# Fitting an antibody Fv to a ubiquinol-cytochrome C chaperone

The chemical problem at this site was to cover aromatic and aliphatic side chains, spread over helices and a nonpolar N-terminus, while accommodating the charged residues among them. Burying nonpolar surface generally helps binding, but burying a charge without a partner is costly.

The target was the ubiquinol-cytochrome C chaperone from Hyphomicrobiales: MIFNFFRRGRNDPAVTAVYVAIVAQARQPHFYARLGVPDTLEGRFDMMVLHAVLLFHRFSGEGAAARDFGQKVFDTFFLDMDRSLRELGASDEGMKKKITRMAEVFYGCADAYASALDAGDDAALALALDRNVFMNAPDGAQTESRSLADYTRAASGALAAQDPAAIVAGTLTWIDPAPFGPRSGGTTGANASPERVE

The starting Fv was: VH: EVQLVESGGGLVQPGGSLRLSCAASGFNLRFRLMTWVRQAPGKGLEWVSYIYMPSDSTYYADSVKGRFTISRDNSKNTLYLQMNSLRAEDTAVYYCARMFFVLDHSYMDVWGQGTLVTVSS VL: DIQMTQSPSSLSASVGDRVTITCQASQDISDYLNWYQQKPGKAPKLLIYDATSLQTGVPSRFSGSGSGTDFTFTISSLQPEDIATYYCQQSYKYPSTFGQGTKVEIK

Computed backbone of the complex, before any changes:
């Protein structure tokens, strides 16, 4: 293996604790019940990617130790995906393609979300979330993309306020998604217009 | 569209120094494993260096270790190779490449067009 | 270091021929083997990753097989645009190493 230090970090209790916190936050019912994230394996994967990217983005300006910790969380995420797919009966051949596709989605989301966050471009962030989380969602997903973008911006800000040494020690807190939308549910449908992304 | 563009190659005397640049567009370097590969005239491909951007880990071929330094500037989305104490055997086309990496598997999925370095007295 | 030995060093074949290139690793590398195409004057291009998996956008006439130490790359029906040098590369162990290349030409 080219990078043996990845294997040394996979049993780290702090890495596991942060990964568990990501999974727990990505499964908050508000995202699915109120914001219209599809309650499917794909939608749940997309929400885990969102929160993992927020952690990567948080650490991209930090020293090597924090960035290495972020890498260990990434490795744990994909090991967990590999185990889950094998438990569903995926073949070894089909596994390579599925894991490769999932990693392509992760890298694409990391580029899009981090770029929008760095630029302070809320419209770009909402568009990126619409494409990556709501592509196959029912009608009306446009307004929920803005609510999810507001959440994502706030969650990014809250991570920025946390001590990176505490996160590397396994202490990560997430904000409550409940205050963020739905806009569609919070506004009347009387004047709702069809909105097109693109 | 994902693209890598190398620059900074040229003619240099033995013992000299040169810095190569690799400008990336269409993706963010800071989340990727990046590599330099060289090809001497009429010869095969030889790996030179890796940098794993997320952890900032660097690796070098024995033939260049201590003489070459891989680095990056995330604000310019640019990878660098600082080459010191150059020798005639360092004469090659130098390619930068992006590596796809997940679960111990890796491959070079995007390549630049290369830049020629000639070391001659 | 893991040595990668390709055979043959060069070959000539007619359009439509089946072309086979072999790559042998000096030790077991599982399926950590990639194949690249380099057309004259161009950068290498990934064709096959992890011994058998076809990269997106690569024509289905290209295929790879094998594991362990012995690997095979096949062009099922050679086309004029397939004139290139082909390289195998192991990604199992630092330092990563390439085969010496196989030059493929049209008769």

All structures and outcomes here were computed, and none was tested experimentally. Numbering is sequential along each chain. Antibody residues are marked VH or VL, and unmarked residues belong to the target.

In the starting model, CDR-H3 lay against Phe78, Ile99, Ala103 and Tyr107, while CDR-H2 met the N-terminal phenylalanines and Gln71. Salt bridges included VH Arg30 to Asp118, VH Asp56 to Arg67 and VL Asp31 to Lys96.

## VH R32L and Y52W

The R32L/Y52W variant was predicted to bind far worse than the starting design. VH Arg32 had rested against Tyr107, and VH Tyr52 had contacted Phe6 and hydrogen-bonded to Gln71. The variant could not be placed reliably on the target, so neither substitution could be singled out.

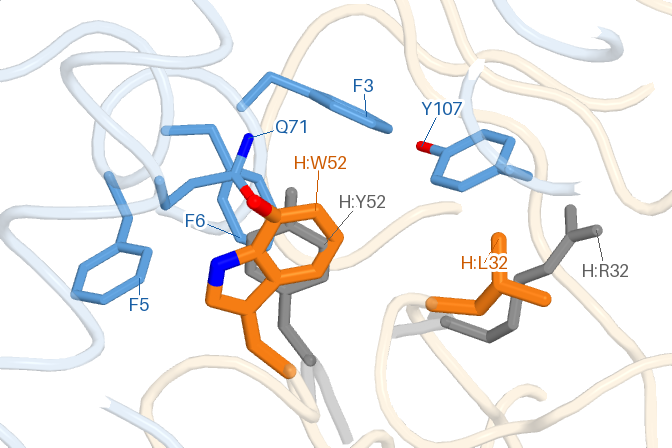
VH R32L and Y52W near Phe6, Gln71 and Tyr107, with old side chains gray, new ones orange and target residues blue. Here and below, any dashes link polar atoms that lie close in one sampled model; the text counts only contacts that most of the models share.

## VH V102P

V102P greatly diminished predicted binding. VH Val102 had nestled against Phe78, Ile99 and Ala103, and no dependable binding mode emerged with proline. Proline restricts the backbone and removes its NH, which may have disrupted the shape of CDR-H3.

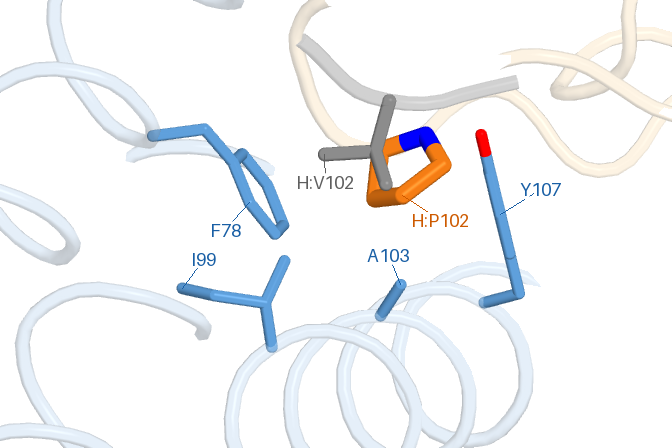
VH V102P with Phe78, Ile99, Ala103 and Tyr107.

## VH Y59M and D104Y

With Y59M and D104Y, binding was likely weaker than that of the running best, still the starting design. VH Met59 contacted Phe6 where the tyrosine had met Phe5. VH Tyr104 lay against Met1, giving up the aspartate's salt bridge to Arg7, and VH Leu103 lost touch with Asp82. New packing on Phe6 and Phe74 apparently did not compensate.

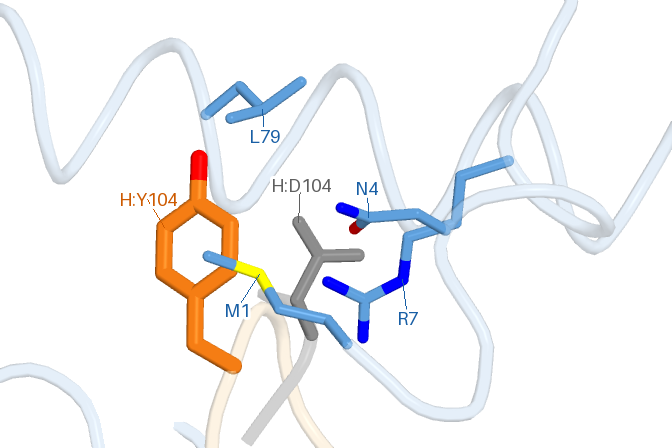
VH D104Y with Met1, Asn4, Arg7 and Leu79.

## VH M99I

In silico, affinity improved with M99I, and this variant became the running best. VH Met99 had made no consistent target contact, whereas isoleucine packed against Phe3. A branched, less flexible side chain plausibly gave that ring a firmer nonpolar seat.

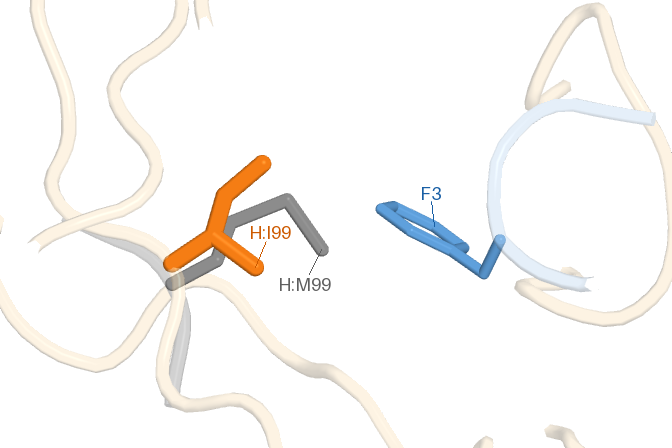
VH M99I beside Phe3.

## VH L103H and S106E

The L103H/S106E variant was expected to bind far worse than the running best. VH Leu103 had covered Phe78 and Leu79, and VH Ser106 had touched Phe3. Placing polar or charged groups at these greasy spots may have been costly, but the resulting complex was too uncertain to show how.

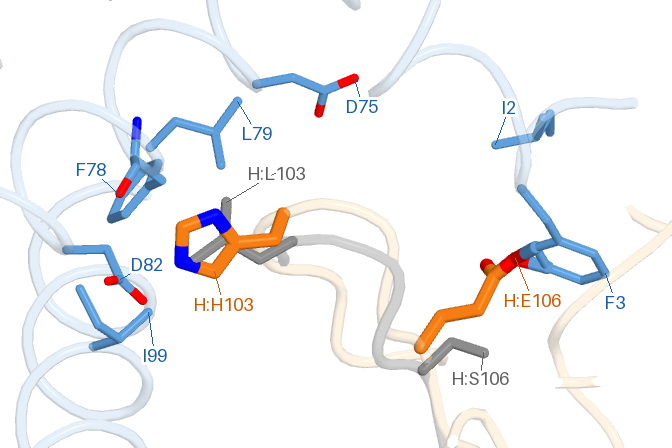
VH L103H and S106E with Phe3, Phe78, Leu79, Asp82 and Ile99.

## VH L33A and M53Q

Together, L33A and M53Q enhanced predicted binding, and both were carried forward. VH Ala33 gave up the leucine's contact with Phe3. VH Gln53 only grazed Arg67 and Gln71, much as the methionine had grazed Arg67. These contacts did not explain the gain.

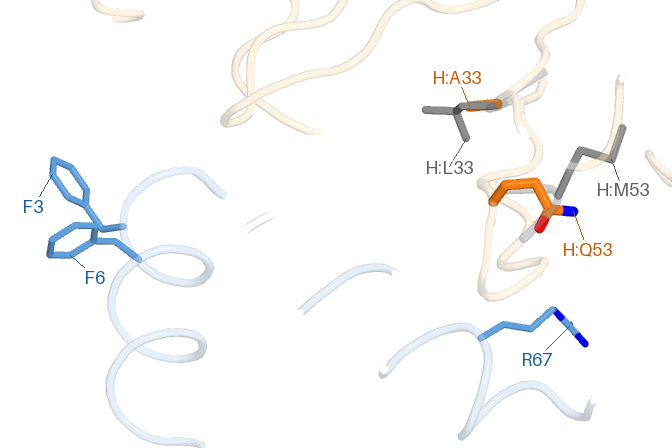
VH L33A and M53Q with Phe3, Phe6 and Arg67.

## VH F101V

With F101V, binding was likely about equal to that of the running best, and the substitution was not kept. VH residue 101 hydrogen-bonded to Tyr107 through the backbone both before and after, suggesting that the ring was dispensable.

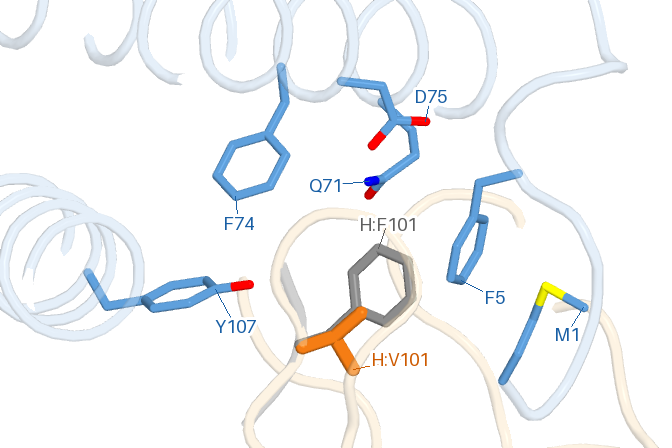
VH F101V with Gln71, Phe74, Asp75 and Tyr107.

## VH P54L

Computed affinity rose with P54L, giving a new running best. VH Pro54 had contacted Arg67 and Gln71. Leucine reached Phe56 and Phe74 while retaining Gln71, and the backbone hydrogen bond moved from Arg67 to Gln71. VH Gln53 also gained a hydrogen bond to Tyr107. The longer nonpolar side chain probably helped by covering aromatic surface beyond proline's reach.

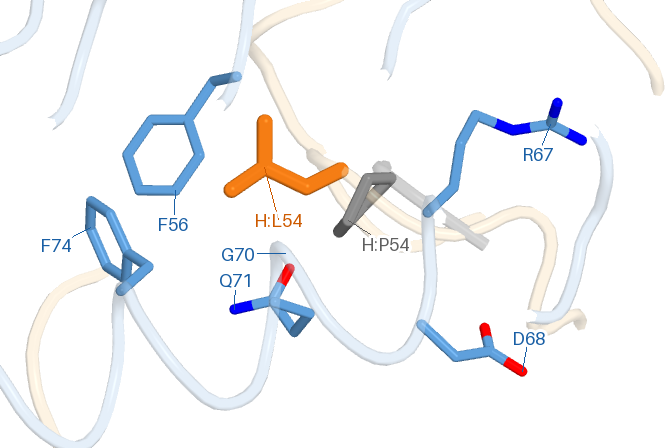
VH P54L with Phe56, Arg67, Gln71 and Phe74.

## VH N28L and F101V

The N28L/F101V variant was predicted to bind better, and it became the running best. VH Leu28 lost the asparagine's side-chain hydrogen bonds to Asp111 and Ser115, but kept the backbone bond to Asp111 and packed against Asp111 and Ala114. VH Val101 retained its bond to Tyr107 while giving up contact with Phe74.

F101V alone had been neutral, which hinted that N28L supplied the gain. However, the background had since changed, and N28L was never tested alone.

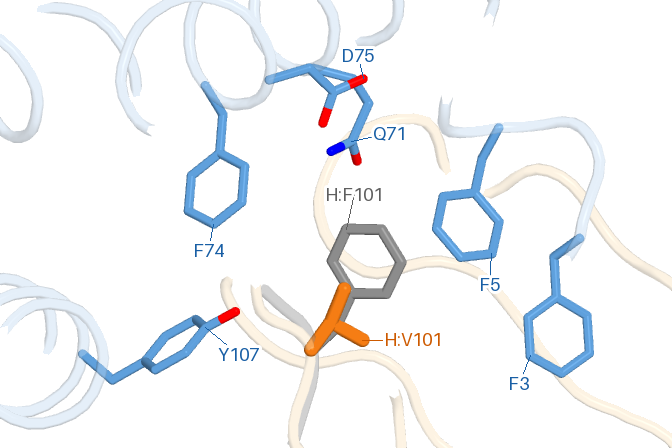
VH F101V with Gln71, Phe74, Asp75 and Tyr107.

## VH Y107R

Y107R left predicted binding essentially unaffected and was not retained. VH Tyr107 had only brushed Thr100, whereas arginine hydrogen-bonded to it. Meanwhile, VH Ser55 lost its backbone bond to Gln71. A peripheral hydrogen bond competes with water, so it may have added little.

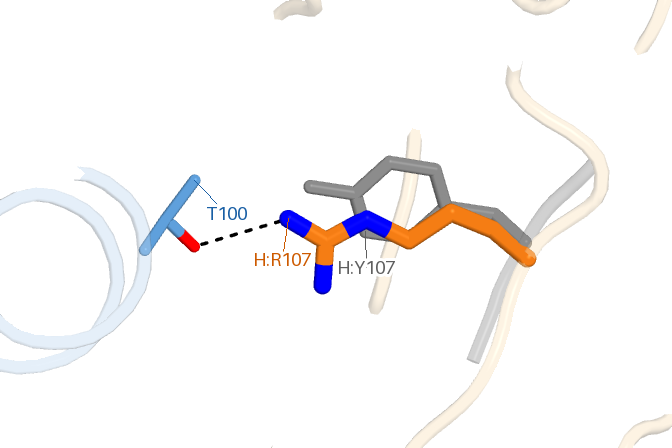
VH Y107R beside Thr100.

## VH L54M and S55N

With L54M and S55N, binding likely matched that of the running best, which stayed in place. VH Met54 covered Phe56, Gln71 and Phe74 as leucine had, adding a backbone bond to Arg67. VH Asn55 hydrogen-bonded to Asp68, but the serine's backbone bond to Gln71 disappeared. Either nonpolar side chain seemed to suit the aromatic patch.

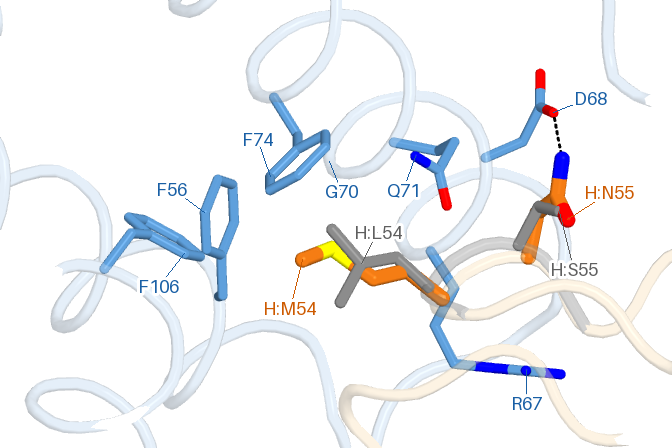
VH L54M and S55N with Phe56, Arg67, Asp68, Gln71 and Phe74.

## VH L103A

Modelled affinity declined with L103A relative to the running best. VH Leu103 had spanned Phe78, Leu79, Asp82 and Ile99, whereas alanine scarcely reached Phe78. This single substitution suggested that the patch needed more nonpolar bulk than a methyl group.

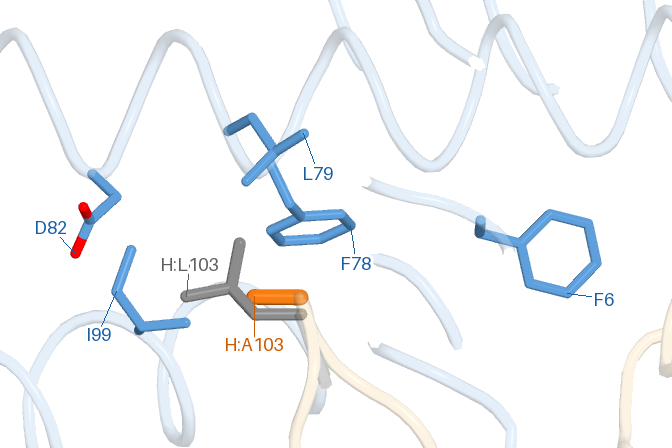
VH L103A with Phe78, Leu79, Asp82 and Ile99.

## VH Y52E and D104I

The Y52E/D104I variant was expected to bind about as well as the running best, and was set aside. VH Glu52 exchanged the tyrosine's packing on Phe5 and Gln71 for a salt bridge to Arg7, possibly an even trade. VH Asp104 by then only skimmed Met1 and Phe6, and isoleucine made no lasting contact.

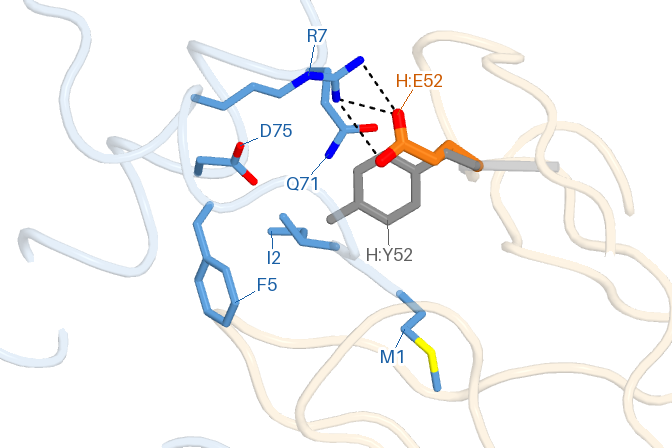
VH Y52E with Phe5, Arg7 and Gln71.

## VH Y52D and L103Y

Y52D with L103Y diminished predicted binding, and neither was kept. VH Asp52 also exchanged Phe5 and Gln71 for a salt bridge to Arg7. VH Tyr103 stayed against Leu79 and hydrogen-bonded to Asp82 and, through the backbone, Asn4, but lost Phe78 and Ile99. Since an acid at VH position 52 had been tolerated, that lost packing was the likelier cause, though it was not isolated.

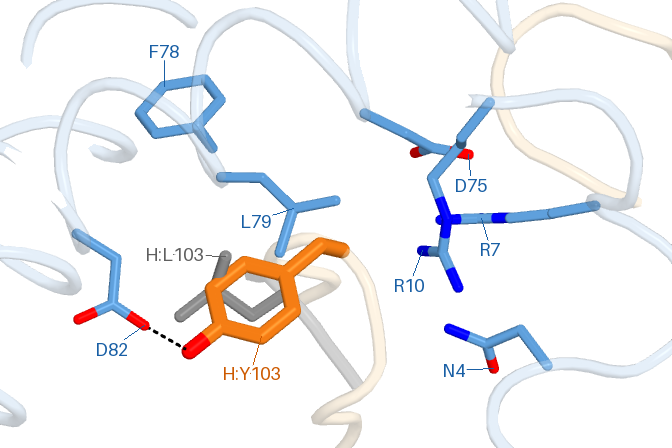
VH L103Y with Asn4, Phe78, Leu79 and Asp82.

## What this target wants from a binder

The best design carried VH N28L, L33A, M53Q, P54L, M99I and F101V. It had a confidently modelled interface and was predicted to bind far better than the start.

Its sequence was: VH: EVQLVESGGGLVQPGGSLRLSCAASGFLLRFRAMTWVRQAPGKGLEWVSYIYQLSDSTYYADSVKGRFTISRDNSKNTLYLQMNSLRAEDTAVYYCARIFVVLDHSYMDVWGQGTLVTVSS VL: DIQMTQSPSSLSASVGDRVTITCQASQDISDYLNWYQQKPGKAPKLLIYDATSLQTGVPSRFSGSGSGTDFTFTISSLQPEDIATYYCQQSYKYPSTFGQGTKVEIK

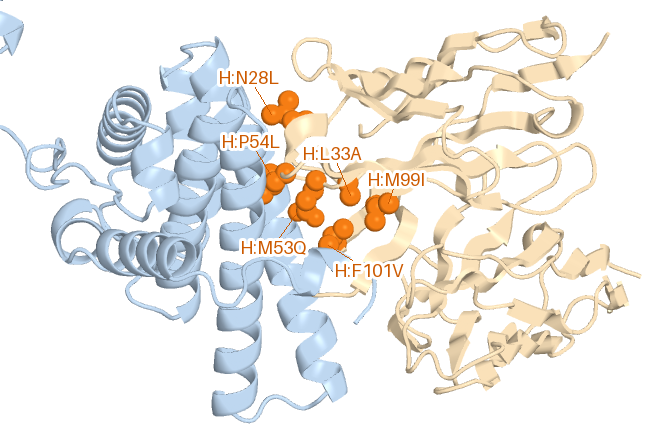
The final complex, with the target pale blue, the binder pale orange and side chains that differ from the start as orange spheres.

The predictions favored aliphatic side chains on the nonpolar patches: VH Leu103 over Phe78, Leu79 and Ile99, VH Val102 against Ile99 and Ala103, and leucine or methionine at VH 54 against Phe56 and Phe74. Isoleucine was preferred at VH 99, although its Phe3 contact did not persist in the final model. VH Leu28 beside Ala114 was favored more tentatively.

VH Phe31, Arg32 and Phe100 covered the helix bearing Tyr107, and the salt bridges to Arg67, Lys96 and Asp118 remained, though none of these was tested alone. VH 101 could be phenylalanine or valine.

The predictions argued against proline at VH 102, against shrinking VH Leu103 and, from paired substitutions only, against making it polar or aromatic. The R32L/Y52W and Y59M/D104Y pairs were also disfavored. New hydrogen bonds or salt bridges did not reliably improve predicted binding, particularly when they displaced nonpolar packing.